# Side-chain substitutions in a minibinder against an Aspergillus TIM barrel protein

The target is a xylose isomerase-like TIM barrel domain-containing protein from Aspergillus.

Target sequence: MLPASCSPPISTDDGFIEESHRAGGPNLCGFPSVFCGTISVEECPMEDIWTIATKWDIKIITFYMGNFKPRFELSKEPTPTLRLRAPNKSKTHWLEAAREIYQRLCEDGLHIAVEILDESYDFLSNI

Starting binder: PDEITIEVGGKTLPVRRIRPASPGDEEGPPAYELDFRALLDDSASDEERKEALRQFQRLMRELSR

Computed backbone of the complex, before any changes:
Amino acid sequence: MLPASCSPPISTDDGFIEESHRAGGPNLCGFPSVFCGTISVEECPMEDIWTIATKWDIKIITFYMGNFKPRFELSKEPTPTLRLRAPNKSKTHWLEAAREIYQRLCEDGLHIAVEILDESYDFLSNI
Amino acid sequence: PDEITIEVGGKTLPVRRIRPASPGDEEGPPAYELDFRALLDDSASDEERKEALRQFQRLMRELSR
Repeated sequence: MLPASCSPPISTDDGFIEESHRAGGPNLCGFPSVFCGTISVEECPMEDIWTIATKWDIKIITFYMGNFKPRFELSKEPTPTLRLRAPNKSKTHWLEAAREIYQRLCEDGLHIAVEILDESYDFLSNI
Repeated sequence: PDEITIEVGGKTLPVRRIRPASPGDEEGPPAYELDFRALLDDSASDEERKEALRQFQRLMRELSR
């Protein structure tokens, strides 16, 4: 039995990814993904998340927290994800911001993936 | 409702319903997202943005029970 040492490493091996239109982790579900249900946000530190995003010069257009699945694999287990949509022109720091936001959530015991997504992909998420 | 509005600092912010992509297979309360575009310019203060977050969270609690 291996000890569960889940300390997040800082490297890309920690399940965080950067793609042309999104960044985040850990272990984001495959893209394109679809919203498939709400999760509770009553203990979510939304003001701290907003402060972190602002520090990294990310202008949040919208955010929400929910369960996401790949579009064509709806029988899979959903991935609880905080999705932030932002203009792509601020993308330089998305990976760093996503890591810091995830660390903030983990400090509260919330193991929820963080995804920062280019707002131009709105039609894939809502319609 | 598909869209609700809130007012903060004389600005109107839409709260739009998010529907699951697979109708009929998922059960759960409706989800909404707040659109912050009206507060992103330099005329809005951080206090107004935080107030919008508080009103949004209160509204979501009321809509979910």

All structures and binding outcomes described here come from computed models of the complex, not from measurement.

## 1. Ser45→Arg

Ser45, in the binder's helix, makes no lasting contact with the target. With arginine introduced, predicted affinity holds steady. Arg45 also finds no partner, and the starting design remains the parent, the best design so far.

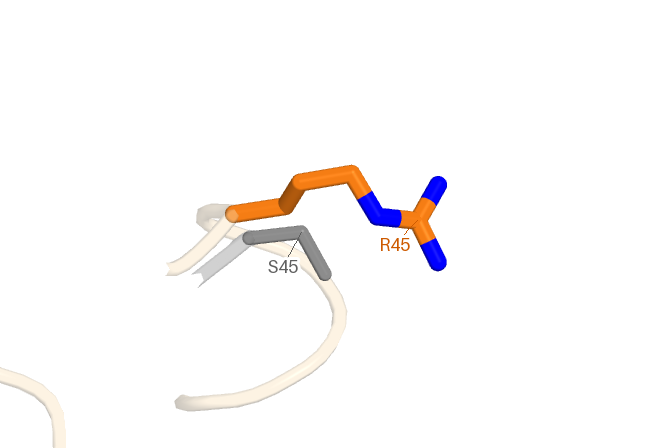
Ser45→Arg, with the old side chain gray and the new one orange; target residues, blue in close-ups, are too distant to appear here. The close-ups each come from a single predicted structure, whose polar contacts are dashed; only those that persist from model to model count as bonds in the text.

## 2. Glu26→Lys

Binder loop residue Glu26 grazes target Cys36. The lysine variant and the parent are predicted to bind about equally. Lys26 has no stable contact, which may explain why reversing the charge matters little.

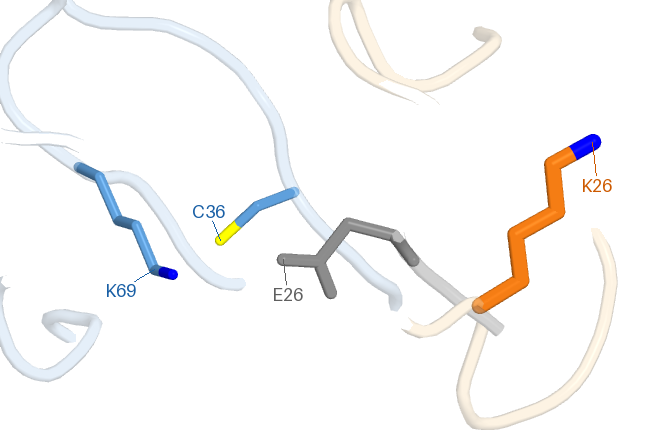
Glu26→Lys, with target Cys36 and Lys69.

## 3. Arg19→Pro/Gln57→Lys

Binder loop residue Arg19 brushes target Phe35, and helix residue Gln57 rests on target Met46. Predicted affinity is maintained. Pro19 meets target Phe123 and Lys57 meets target Val41, but the loss of hydrogen bonds to target Phe35 and Thr38 may offset these additions.

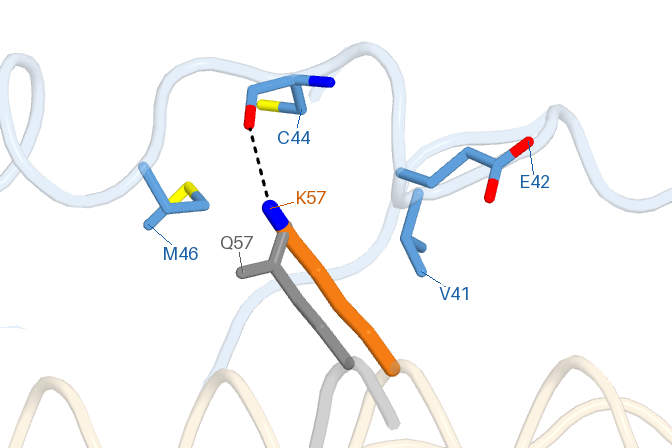
Gln57→Lys, with target Val41, Glu42, Cys44 and Met46.

## 4. Glu33→Gly/Phe36→Tyr

Glu33, on the binder's third strand, hydrogen-bonds to target Thr62, touches Tyr64 and forms a salt bridge with Arg85. Binder loop residue Phe36 lies against target Trp50, Ile61 and Phe63. With both replaced, computed affinity is essentially unchanged.

Most of these side-chain contacts fade, but Tyr36 keeps target Trp50 and a backbone hydrogen bond to Ile61. A new bond from the backbone of binder Leu34 to target Thr62 may help compensate.

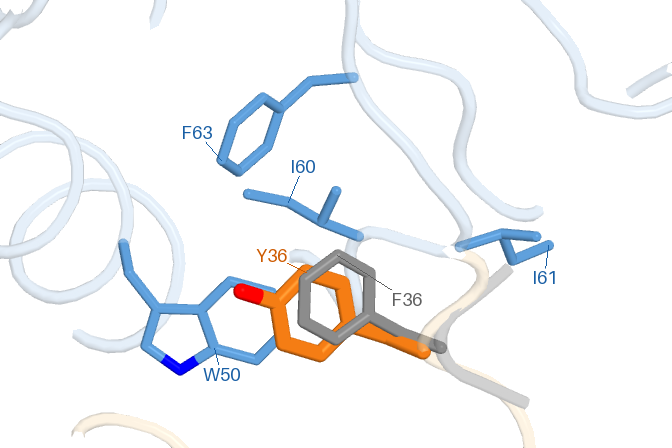
Phe36→Tyr, with target Trp50, Ile60, Ile61 and Phe63.

## 5. Ser22→Lys/Lys50→Glu

Binder loop residue Ser22 has no regular partner, and helix residue Lys50 only skims target Glu47. The variant is expected to bind about as well as the parent. Neither new side chain engages the target, so their charges probably count for little.

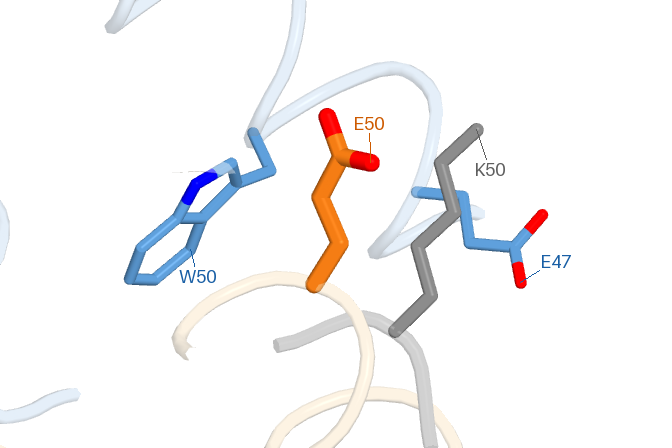
Lys50→Glu, with target Glu47 and Trp50.

## 6. Ser22→Ile

The binder's unengaged Ser22 now becomes hydrophobic. Modelled affinity is maintained. Ile22 reaches target Leu74, but a hydrogen bond to target Thr38 and the salt bridge to Arg85 disappear, perhaps cancelling the benefit.

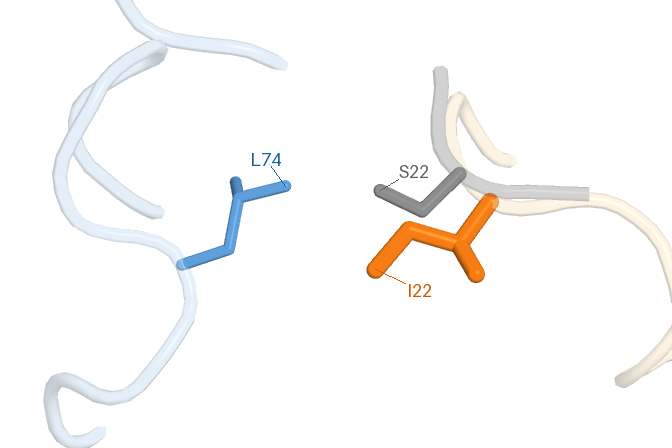
Ser22→Ile, with target Leu74.

## 7. Arg37→Met

Arg37, in a binder loop, leans on target Ile61. With methionine introduced, predicted affinity falls, and the parent is kept.

Met37 still touches that isoleucine, while binder Glu33 loses target Arg85 and binder Phe36 loses target Phe63. Both losses are tolerated in step 4, so the contacts do not readily explain the decline.

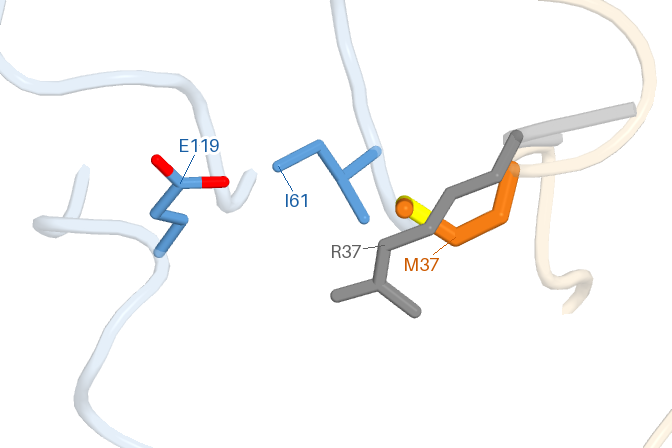
Arg37→Met, with target Ile61 and Glu119.

## 8. Ala21→Tyr

Binder loop residue Ala21 touches target Val34 and shares a backbone hydrogen bond with target Phe35. The tyrosine variant is predicted to bind more tightly and becomes the parent.

Tyr21 keeps both interactions, extends to target Leu74 and hydrogen-bonds to target Arg71. The ring probably helps by covering nonpolar surface that a methyl group cannot reach. Elsewhere, binder Phe56 settles against target Phe63, and binder Leu40 against target Lys59.

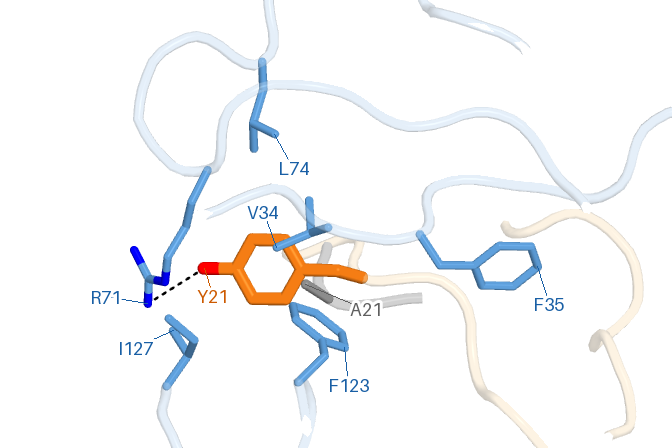
Ala21→Tyr, with target Val34, Phe35, Arg71 and Leu74.

## 9. Pro20→Glu/Phe56→Val

Binder loop residue Pro20 sits against target Phe35 and Cys36, and helix residue Phe56 against target Phe63. Predicted affinity worsens greatly.

Glu20 retains only target Phe35, and Val56 contacts target Met46 instead of Phe63. Binder Tyr21, Leu40 and Leu53 also lose hydrophobic contacts. A charge beside a nonpolar patch and a shortened side chain could each loosen the fit, but their effects cannot be separated.

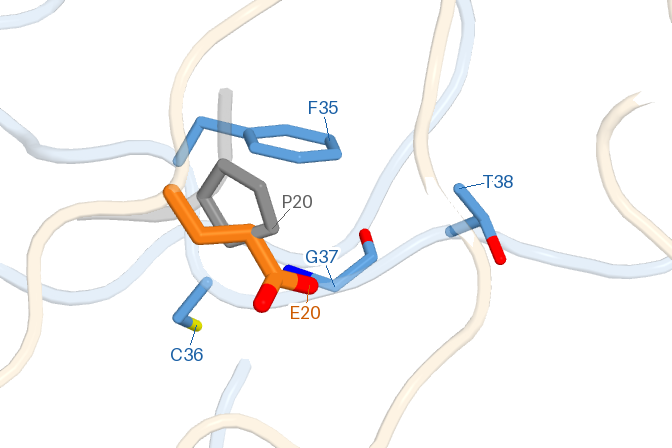
Pro20→Glu, with target Phe35, Cys36, Gly37 and Thr38.

## 10. Ser45→Arg

In the Tyr21 parent, binder Ser45 still lacks a stable partner. With arginine in its place, computed affinity holds steady. As in step 1, the longer side chain does not engage the target.

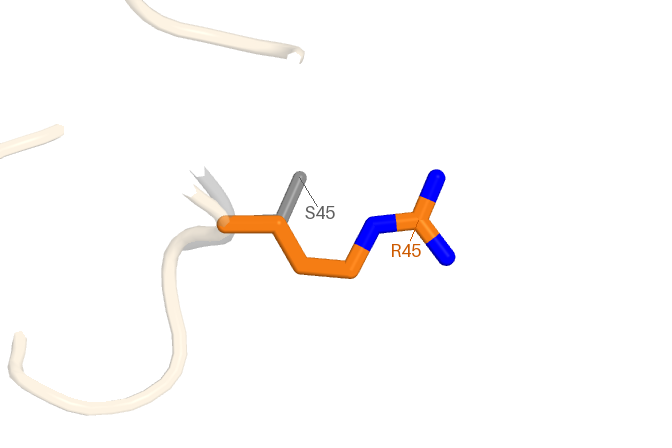
Ser45→Arg, with no target residue near enough to show.

## 11. Ile18→Tyr/Pro29→Leu

Ile18, on the binder's second strand, contacts target Phe35 and Tyr64, while loop residue Pro29 grazes target Thr38. The variant is predicted to bind far more weakly than the parent.

Tyr18 adds contacts with target Phe123 and Leu124, and Leu29 remains peripheral. However, binder Pro20 leaves target Cys36 and binder Phe56 leaves target Phe63. Either the bulkier ring or the loss of proline's rigidity may shift how the binder sits.

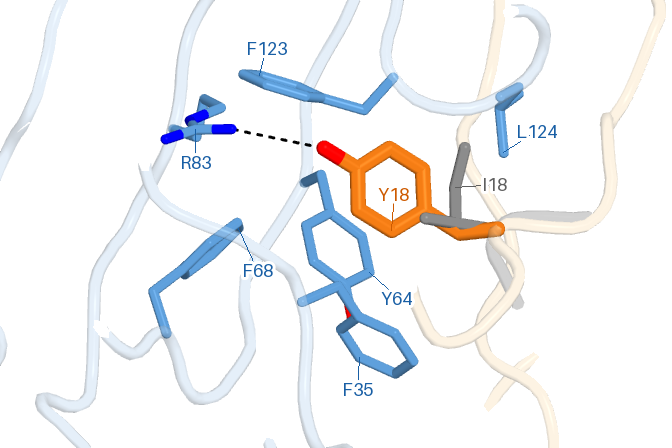
Ile18→Tyr, with target Phe35, Tyr64, Phe123 and Leu124.

## 12. Gln57→Lys

In this parent, binder Gln57 only brushes target Cys44 and Met46. Modelled affinity worsens. Lys57 lies more firmly against that methionine, but binder Phe56 loses target Phe63, a possible source of the penalty.

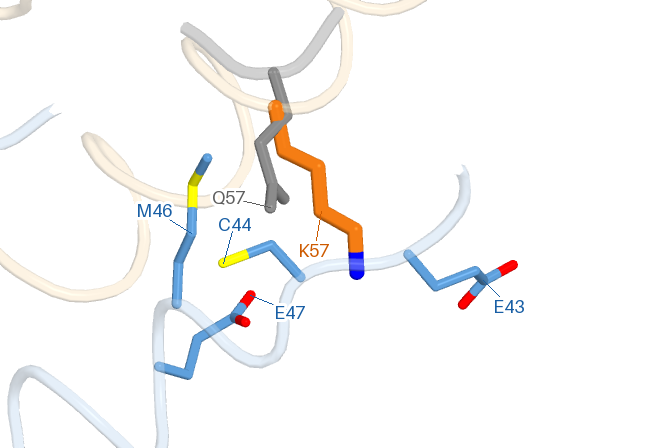
Gln57→Lys, with target Glu43, Cys44, Met46 and Glu47.

## 13. Phe56→Tyr

Phe56 of the binder's helix rests against target Phe63. With a hydroxyl added to its ring, predicted affinity falls.

Tyr56 contacts target Met46 instead, and new binder contacts with target Glu42 apparently do not compensate. Steps 9, 11 and 12 also separate binder position 56 from target Phe63, which suggests that this aromatic pairing matters.

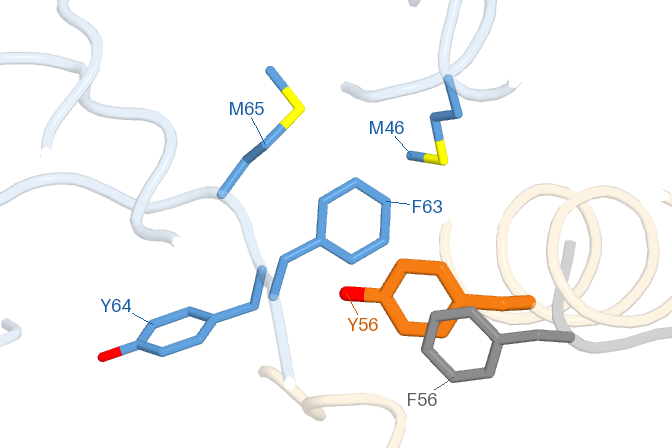
Phe56→Tyr, with target Met46, Phe63, Tyr64 and Met65.

## 14. Pro30→Ser/Arg49→Gly

Binder loop residue Pro30 skims target Thr38, and helix residue Arg49 lies against target Trp50. The variant is predicted to bind more tightly, and both substitutions pass into the new parent.

Ser30 and Gly49 touch the target only lightly, so the benefit is probably indirect. Binder Leu34 gains a backbone-to-backbone hydrogen bond with target Phe63, binder Gln57 bonds to the backbone of target Val41, and binder Phe36 exchanges target Phe63 for Ile60. Removing a rigid residue or a bulky one may let the chains approach more closely, though neither is tested alone.

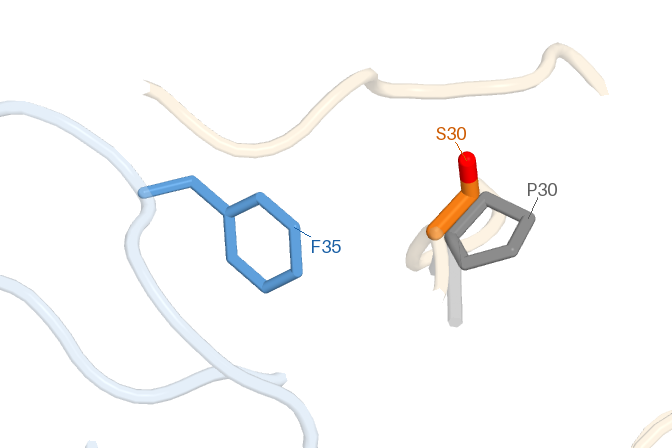
Pro30→Ser, with target Phe35.

## 15. Gln57→Met

Binder Gln57 now hydrogen-bonds to the backbone of target Val41, Glu42 and Cys44, and also lies against Val41 and Met46. Computed affinity worsens.

Met57 makes nonpolar contacts with target Val41, Cys44 and Met46 but cannot donate the amide's hydrogen bonds, which probably accounts for the decline. The salt bridge to target Arg85 and the contact between binder Met60 and target Val41 also lapse.

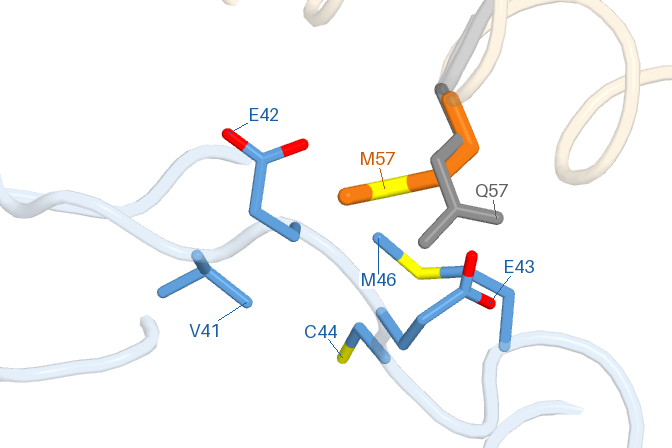
Gln57→Met, with target Val41, Glu42, Cys44 and Met46.

## 16. Tyr21→Phe/Glu33→Gln

Binder Tyr21 covers target Val34 and Leu74, while binder Glu33 engages target Thr62, Tyr64 and Arg85. With both substitutions introduced, predicted affinity holds steady.

Phe21 keeps the ring's contacts and adds one with target Arg71, to which Tyr21 no longer hydrogen-bonds in this parent. Gln33 stays against target Thr62 and Tyr64 without the hydrogen bond or salt bridge. Both the hydroxyl and the charge thus appear dispensable.

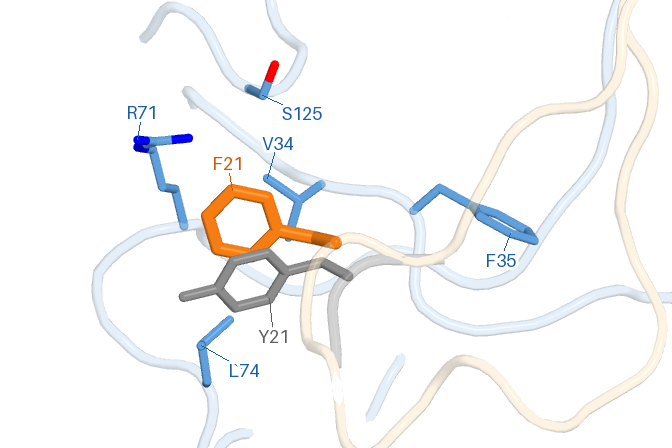
Tyr21→Phe, with target Val34, Phe35, Arg71 and Leu74.

## 17. Ser45→Arg/Phe56→Tyr

In the binder's helix, Ser45 now grazes target Trp50, and Phe56 contacts target Phe63. Predicted affinity improves, and this variant becomes the parent.

Arg45 lies along target Trp50 and Lys59 and hydrogen-bonds to the backbone of target Ile60. Tyr56 reaches target Met46 while keeping Phe63, which binder Phe36 also regains. Singly, on earlier parents, the arginine is neutral and the tyrosine unfavorable. Step 14 may have opened room beside target Trp50, but the effect of the new parent cannot be distinguished from that of pairing the substitutions.

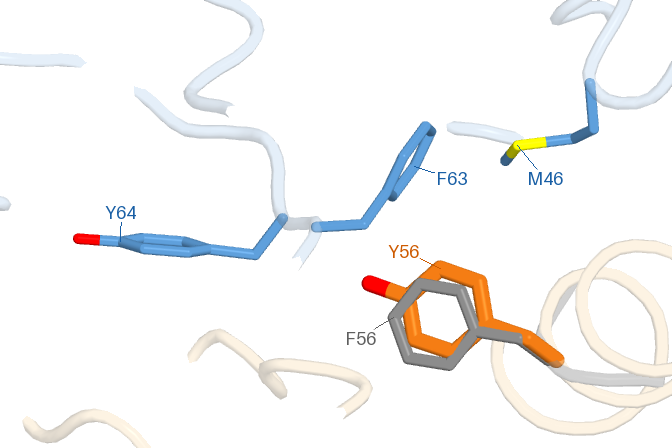
Phe56→Tyr, with target Met46, Phe63 and Tyr64.

## 18. Gln57→Lys

Binder Gln57 still bonds to the backbone of target Val41, Glu42 and Cys44 and touches Met46. The lysine variant is expected to bind about as well as the parent, which is retained. Unlike methionine, lysine can donate side-chain hydrogen bonds, and keeping those to target Glu42 and Cys44 probably makes it acceptable here.

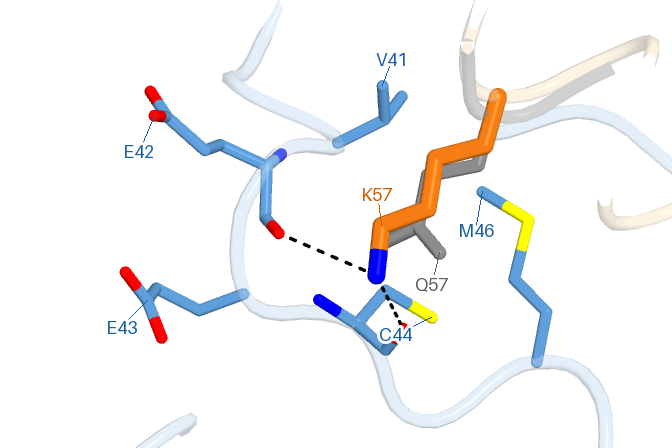
Gln57→Lys, with target Val41, Glu42, Cys44 and Met46.

## 19. Arg19→Pro/Gln57→Lys

Binder Arg19 lightly touches target Phe35, and binder Gln57 holds the same stretch of target backbone. Predicted affinity is maintained, so neither substitution is carried forward. Pro19 stays marginal and Lys57 behaves as in step 18. A new salt bridge between binder Arg61 and target Glu42 brings no evident net gain.

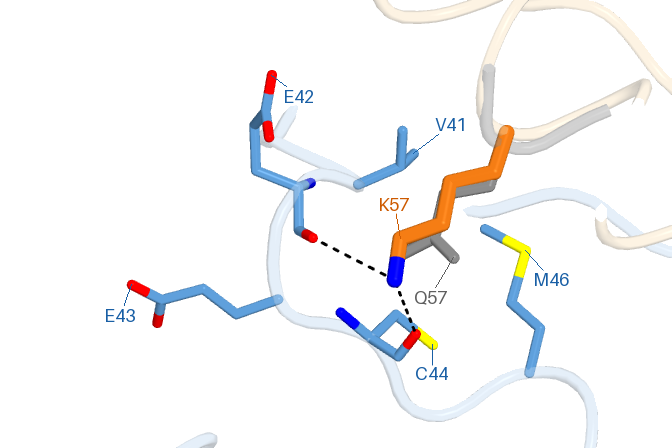
Gln57→Lys, with target Val41, Glu42, Glu43, Cys44 and Met46.

## What the target asks of a binder

The best design is that of step 17, Ala21→Tyr/Pro30→Ser/Ser45→Arg/Arg49→Gly/Phe56→Tyr. Its interface is modelled with confidence, and it is predicted to bind far better than the starting design.

Final binder: PDEITIEVGGKTLPVRRIRPYSPGDEEGPSAYELDFRALLDDSARDEEGKEALRQYQRLMRELSR

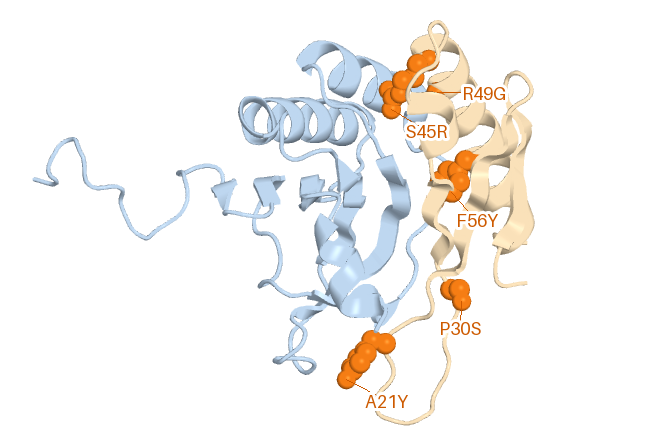
The final complex, with the target pale blue, the binder pale orange and the side chains that differ from the start as orange spheres.

The predictions favor a binder that pairs its backbone with the target's strands: binder positions 21, 34 and 36 bond to target Phe35, Phe63 and Ile61, respectively. Hydrophobic side chains surround these bonds. On one side, binder Ile18 and Pro20 cover target Phe35, and an aromatic ring at 21 spans target Val34 and Leu74. On the other, binder Phe36, Leu53 and an aromatic ring at 56 meet the patch formed by target Met46, Trp50 and Phe63.

Polar side chains appear most useful where they reach the target's backbone. Binder position 57 favors a hydrogen-bond donor, with glutamine more dependable than lysine. Arginine at 45 reaches target Ile60 in the company of binder Ser30, Gly49 and Tyr56. By contrast, the salt bridge from binder Glu33 seems expendable, and charge changes at 22, 26 and 50 bring no predicted gain.

The models disfavor methionine at binder positions 37 and 57, and strongly disfavor Pro20→Glu/Phe56→Val and Ile18→Tyr/Pro29→Leu. They also argue against pulling binder position 56 away from target Phe63, even when new contacts form elsewhere.